The target was an adhesin domain-containing protein from Microbacterium imperiale, possibly a single domain of the full protein. Its site consisted of loops and adjoining strands, where charged side chains lay among alanines, glycines and serines.

Target sequence: MCVAGVVALRGSDTDLSFSGECDRVEIEGAGLDVDLSDARVATVVVRGDRIEVDLADVDALEVTGQAADIDADMIGSLSVAGDRNVVDGDEISAVSVSGNDNRVHADRLGSVEQAGDRNDIRPD

Starting binder, a nanobody: DVQLQASGGGSVQAGGSLRLSCVASQNIDDFLTIGWYRQVPGSQRERVALIVGDLISYAGSVEGRFTISRDNAKNSIYLQMNNLKPEDSAVYYCRAFDDVVYWGQGTQVTVSS

Residues were numbered sequentially along each chain, not by an antibody scheme, and all mutations were in the binder. Every structure was computed, and every statement about binding was a prediction drawn from a modelled interface rather than a measurement. Each step modified the baseline, the best design up to that point.

The first step made Thr33Tyr in CDR1, where the threonine hydrogen-bonded to target Asp59 and rested against it. The binder's predicted grip was greatly loosened, and the mutation was dropped. No reliable pose emerged, perhaps because a large ring could not fit beside the aspartate.

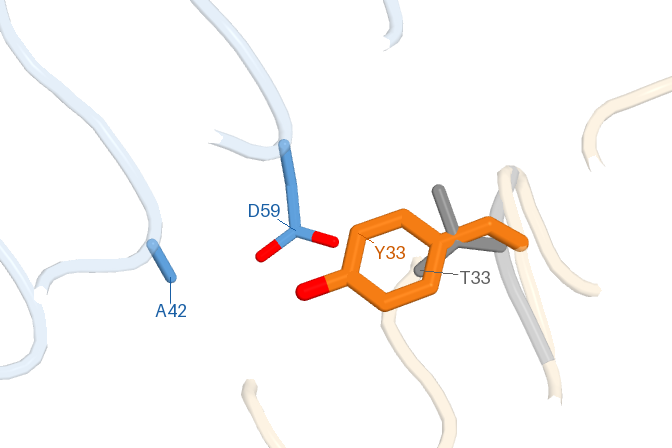
Thr33Tyr laid onto the earlier pose near target Ala42 and Asp59, with the old side chain gray, the new one orange and target residues blue. Only one of the repeated predictions is pictured each time, with dashes for its possible hydrogen bonds; the text goes by what most predictions agree on, which may be fewer bonds.

Arg95Ser and Phe97Trp altered CDR3, where the arginine formed a salt bridge with target Asp59 and the phenylalanine covered target Ala42, Asp59 and Ala60. The target was expected to be bound far worse than by the baseline. The variant could not be placed with confidence; lost charge, added bulk or both may have been responsible.

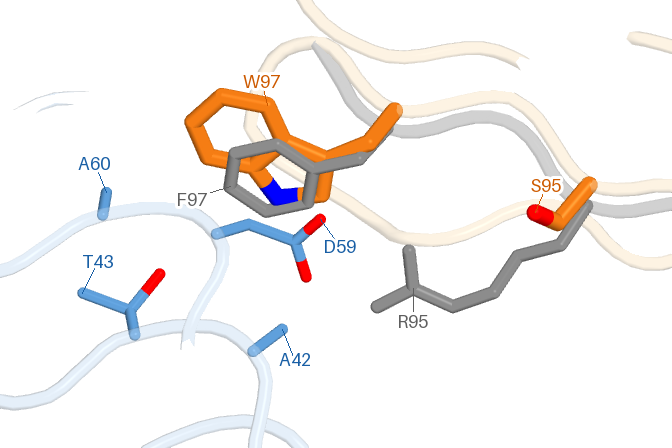
Arg95Ser and Phe97Trp laid onto the earlier pose, with target Ala42, Thr43, Asp59 and Ala60.

Tyr58His changed a CDR2 residue with no consistent target contact. With it in place, the binder was predicted to bind about as well as before. Histidine likewise made no lasting contact, which probably explained the indifference, and tyrosine was retained.

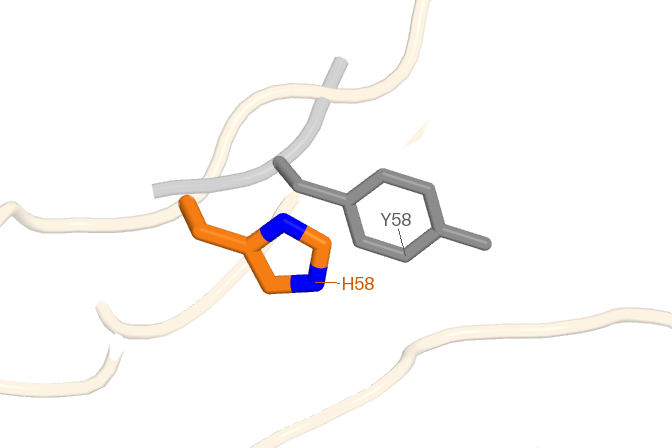
Tyr58His, with no target residue close enough to draw.

Val52Tyr replaced a CDR2 valine lying against target Gly76 and Ser93, while Val101Lys replaced a CDR3 valine against target Asp23. The modelled interaction suffered severely, and no dependable pose was found. Lysine might in principle pair with an aspartate, whereas tyrosine might crowd the target backbone, but their effects were not separated.

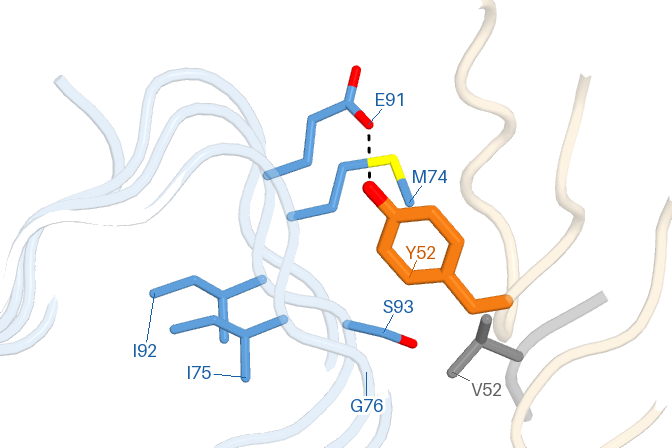
Val52Tyr beside target Met74, Gly76, Glu91 and Ser93.

The next step combined Leu55Ser, at a CDR2 contact with target Ser93, and Phe97Pro, at the ring covering target Ala42, Asp59 and Ala60. The computed grip was much weakened, leaving the starting design as the baseline. The binder found no convincing position, plausibly because both mutations removed nonpolar surface and proline also constrained the backbone.

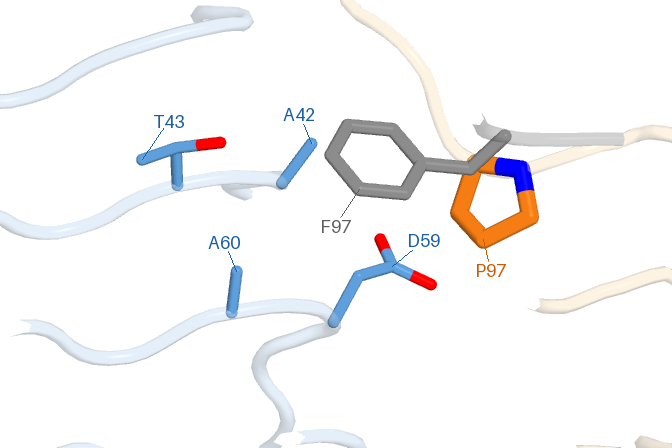
Phe97Pro laid onto the earlier pose, with target Ala42, Thr43, Asp59 and Ala60.

Leu32Gln replaced a CDR1 leucine that leaned on target Ser77. Following this mutation, the target was predicted to be bound better, and the variant became the baseline. Glutamine hydrogen-bonded to target Ser77 and the backbone of target Asp59, although binder Thr33 lost its bond and packing with that aspartate. An amide, able to both donate and accept hydrogen bonds, apparently suited this polar spot better than a hydrocarbon.

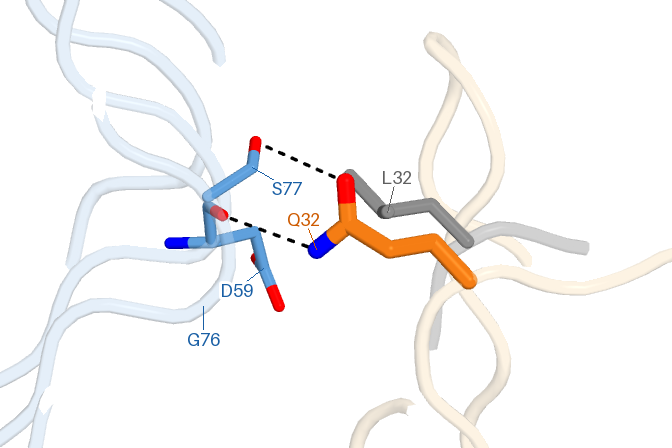
Leu32Gln with target Asp59, Gly76 and Ser77.

Leu50Phe and Ser57Gly came together in CDR2, where the leucine grazed target Met74 and the serine hydrogen-bonded to target Glu91. With both in place, the binder was expected to bind worse, and neither was kept. Phenylalanine settled against the methionine, but glycine held no stable contact, suggesting that the added packing did not repay the lost bond.

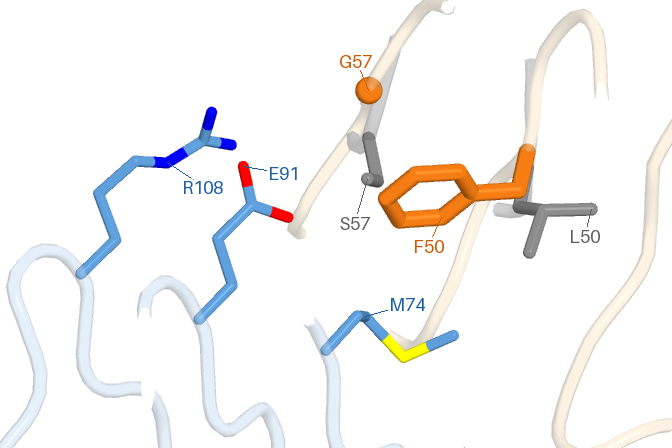
Leu50Phe and Ser57Gly with target Met74, Glu91 and Arg108.

Leu55Gly and Phe97Leu shortened the side chains resting, respectively, on target Ser93 and on target Ala42, Asp59 and Ala60. The predicted interaction suffered greatly. Glycine had no regular partner, the new leucine reached only the aspartate, and the pose shifted. Binder Gln32 lost both hydrogen bonds, and binder Ile56 its backbone bond to target Arg108, so one or both original side chains probably helped to position the nanobody.

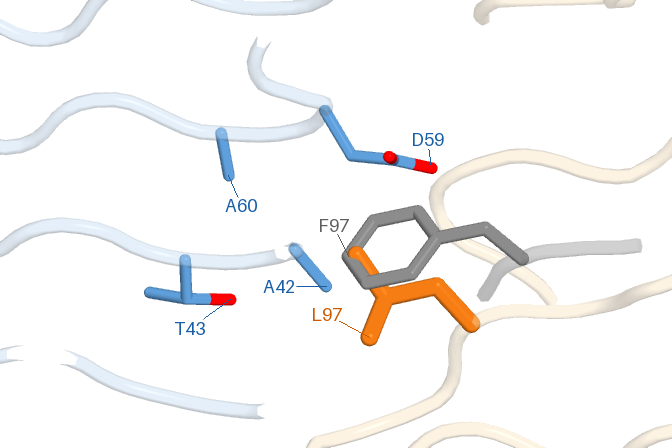
Phe97Leu with target Ala42, Thr43, Asp59 and Ala60.

The binder was then altered by Thr33Val, at a residue that by now only brushed target Asp59. Its modelled grip was loosened, and threonine stayed. Valine pressed against the aspartate and binder Leu55 gained contact with target Gly110, but both hydrogen bonds of binder Gln32 disappeared. Exchanging a hydroxyl for a methyl beside a carboxylate may have displaced the neighbouring glutamine.

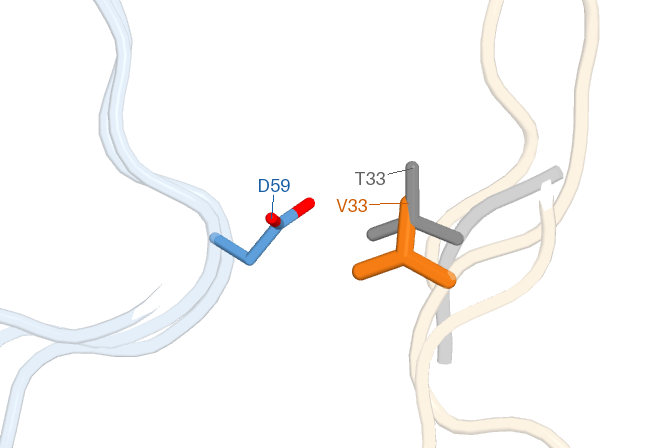
Thr33Val beside target Asp59.

Asp29Asn changed a CDR1 residue without a regular partner, and Ile56Asp a CDR2 residue whose backbone hydrogen-bonded to target Arg108. The target was expected to be bound better than by the baseline, and both mutations were carried forward. The asparagine remained unengaged, the backbone bond persisted, and binder Arg47 gained packing against target Met74. A negative charge near the target arginine may have helped, though this step alone could not assign credit.

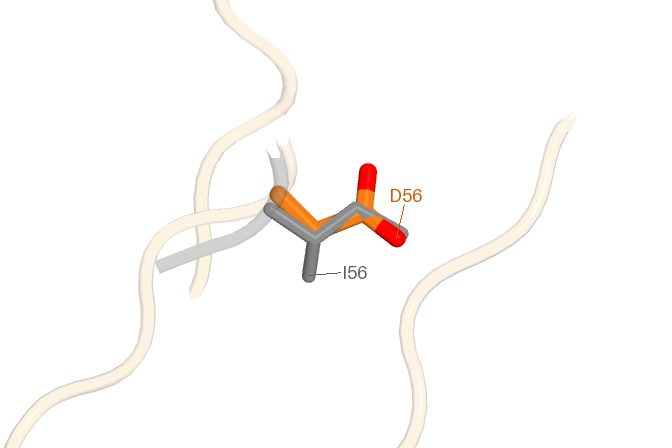
Ile56Asp, with no target residue near enough to show.

Ser57Ala and Arg95Ile replaced the binder's hydrogen-bond partner for target Glu91 and its salt-bridge partner for target Asp59. With these in place, predicted binding was far worse, and the baseline stood. No trustworthy pose remained, consistent with nonpolar side chains being unable to satisfy either carboxylate.

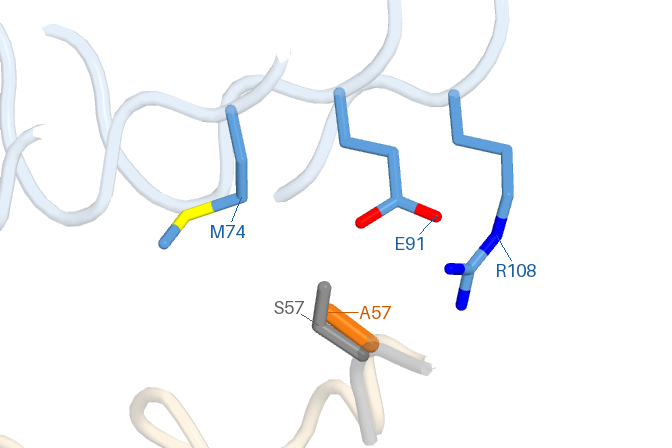
Ser57Ala laid onto the earlier pose, with target Met74, Glu91 and Arg108.

Gln32Glu was paired with Ser57Ala; the glutamine had bonded to target Ser77 and the target Asp59 backbone, and the serine to target Glu91. The computed interaction suffered heavily. Glutamate kept only the bond to target Ser77, while alanine scarcely reached target Met74 and Glu91. Each mutation removed a hydrogen-bond donor, and the new charge may also have been repelled by target Asp59.

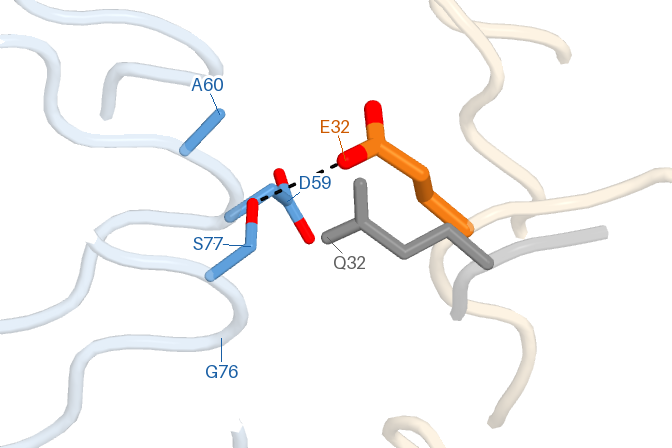
Gln32Glu with target Asp59, Ala60, Gly76 and Ser77.

Val52His and Phe97Tyr altered the valine on target Gly76 and Ser93 and the ring on target Ala42, Asp59 and Ala60. The predicted grip was sharply loosened. Both retained their packing, histidine added contact with target Ser77 and a hydrogen bond to the target Gly76 backbone, and tyrosine bonded to target Thr43. Binder Gln32 lost its bond to the target Asp59 backbone, but the contacts did not readily explain so large a decline.

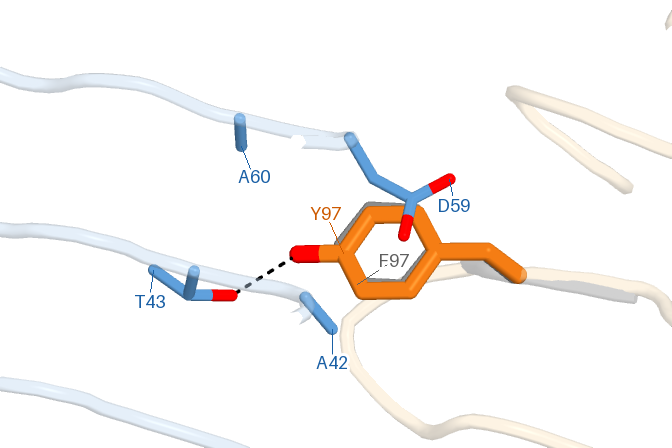
Phe97Tyr with target Ala42, Thr43, Asp59 and Ala60.

Asp56Ile restored the original residue at the backbone bond to target Arg108, leaving binder Asn29 in place. The target was predicted to be bound less well than by the baseline. The bond survived, but binder Arg47 no longer rested on target Met74. This reversion isolated a contribution from the aspartate, possibly electrostatic, although no salt bridge was seen.

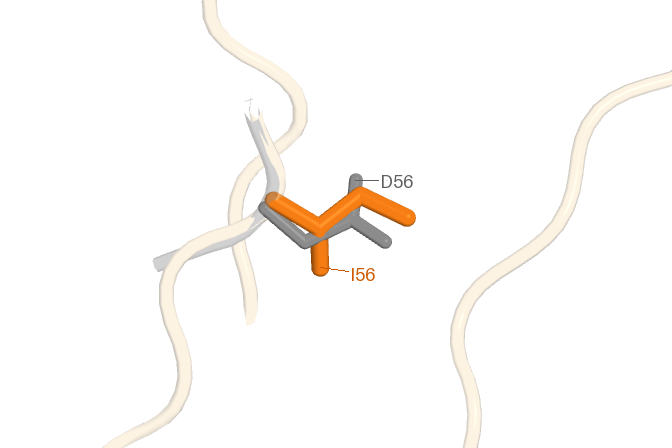
Asp56Ile, with no target residue within drawing distance.

Asp56Gly removed the side chain from the same backbone partner of target Arg108. With glycine in place, the binder was expected to bind worse, so aspartate remained. Glycine merely skimmed target Glu91 and Arg108, and binder Gln32 lost its bond to the target Asp59 backbone. Greater flexibility may have unsettled this stretch of CDR2.

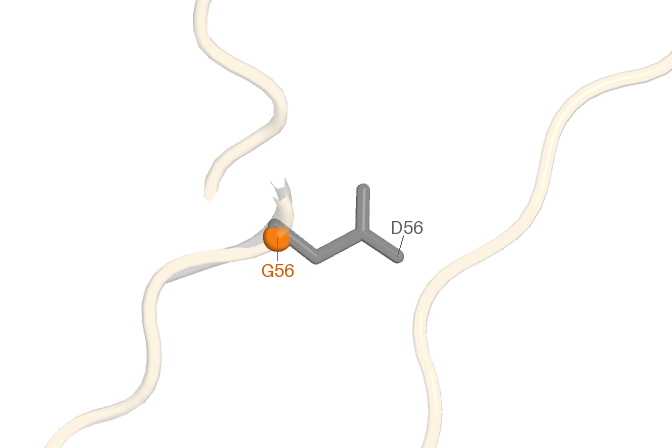
Asp56Gly, with no target residue close enough to appear.

Leu50Ile reshaped the side chain that lightly touched target Met74. The modelled interaction was essentially unaffected, and the baseline was unchanged. Isoleucine packed against the methionine while binder Arg47 lost its packing on target Asp57, so gain and loss may have cancelled.

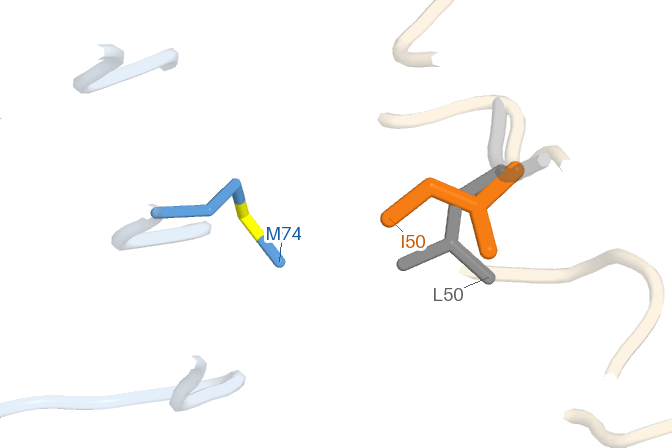
Leu50Ile beside target Met74.

Val52Thr and Asp56Phe changed the residue against target Gly76 and Ser93 and the one bonded through its backbone to target Arg108. The computed grip slackened, and both were discarded. Those contacts persisted, but binder Arg47 lost its packing on target Met74. Removal of the aspartate could have sufficed, as in the single mutations, leaving threonine's effect uncertain.

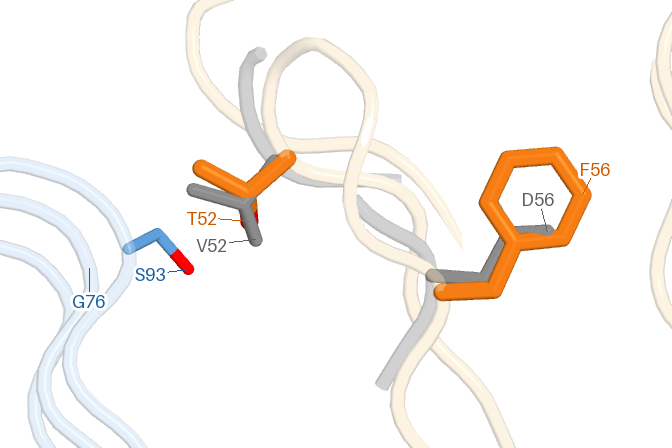
Val52Thr and Asp56Phe with target Gly76 and Ser93.

Arg95Leu and Phe97Met replaced the arginine salt-bridged to target Asp59 and the ring spanning target Ala42, Asp59 and Ala60. The target was expected to be bound far worse than by the baseline, and neither mutation was kept. No credible placement emerged, perhaps because leucine could not pair with the carboxylate and flexible methionine was a poor substitute for a flat ring.

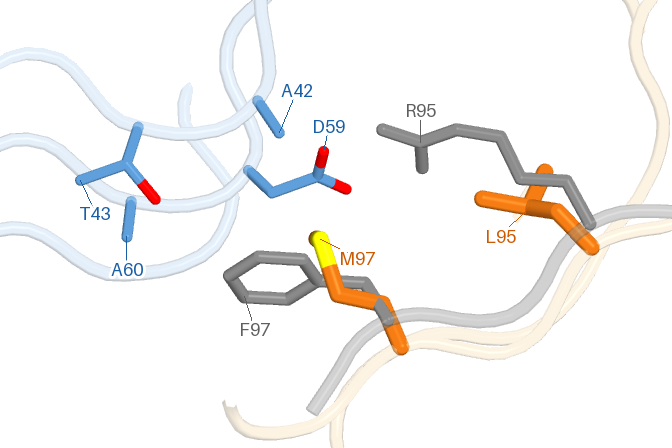
Arg95Leu and Phe97Met laid onto the earlier pose, with target Ala42, Thr43, Asp59 and Ala60.

Val52Ile and Leu55Phe enlarged two CDR2 residues that touched target Ser93, the valine also meeting target Gly76. With these in place, the binder was predicted to bind better than the baseline, and both were adopted. Isoleucine kept the packing and added a backbone hydrogen bond to target Ser93, while phenylalanine lay against target Arg108 and Gly110 instead. The larger nonpolar groups probably covered this surface more fully, although neither was tested alone.

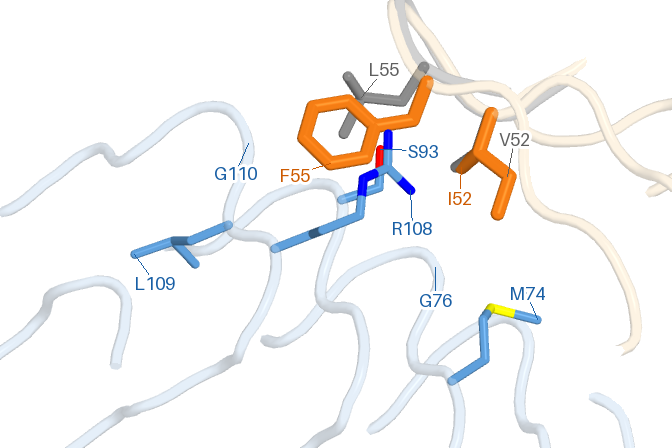
Val52Ile and Leu55Phe with target Gly76, Ser93, Arg108 and Gly110.

This variant was the best design overall, carrying Asp29Asn, Leu32Gln, Val52Ile, Leu55Phe and Ile56Asp. Its interface was modelled with confidence, and it was predicted to bind far better than the starting nanobody.

Final binder: DVQLQASGGGSVQAGGSLRLSCVASQNINDFQTIGWYRQVPGSQRERVALIIGDFDSYAGSVEGRFTISRDNAKNSIYLQMNNLKPEDSAVYYCRAFDDVVYWGQGTQVTVSS

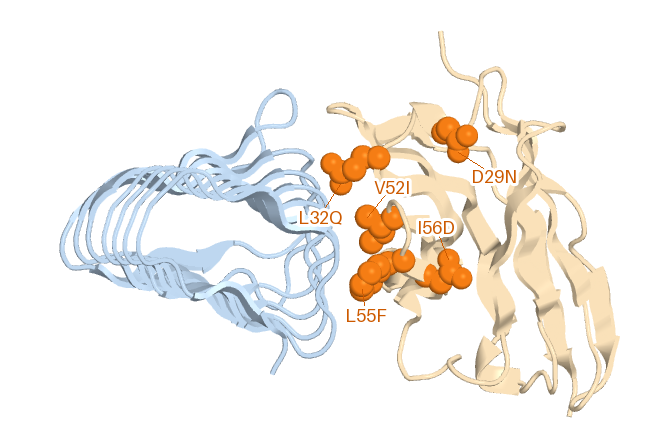
The final complex, with the target pale blue, the binder pale orange and the side chains that differ from the start as orange spheres.

Taken together, the predictions favoured a binder that surrounded target Asp59 with a positive charge at position 95, a phenyl ring at 97 that also covered target Ala42 and Ala60, and a neutral amide at 32 that also reached target Ser77. In CDR2, they favoured a branched nonpolar side chain at 52 together with a phenyl ring at 55, aspartate at 56, and a hydroxyl at 57 for target Glu91. Framework residues Arg45, Glu46 and Arg47 formed salt bridges with target Glu21, Arg40 and Asp57, respectively, and binder Gln44 bonded to the backbones of target Gly20 and Asp38, although none of these four was varied.

The predictions argued against replacing binder Thr33 with tyrosine or valine, or binder Asp56 with isoleucine or glycine. They also disfavoured every variant that changed binder Ser57, Arg95 or Phe97, put an acid at 32 or a ring at 52, or shortened the side chain at 55, although those mutations came only in pairs and could not be blamed individually. Added contacts were no guarantee of better predicted binding, and no variant that lost a hydrogen bond of binder Gln32 improved on its baseline.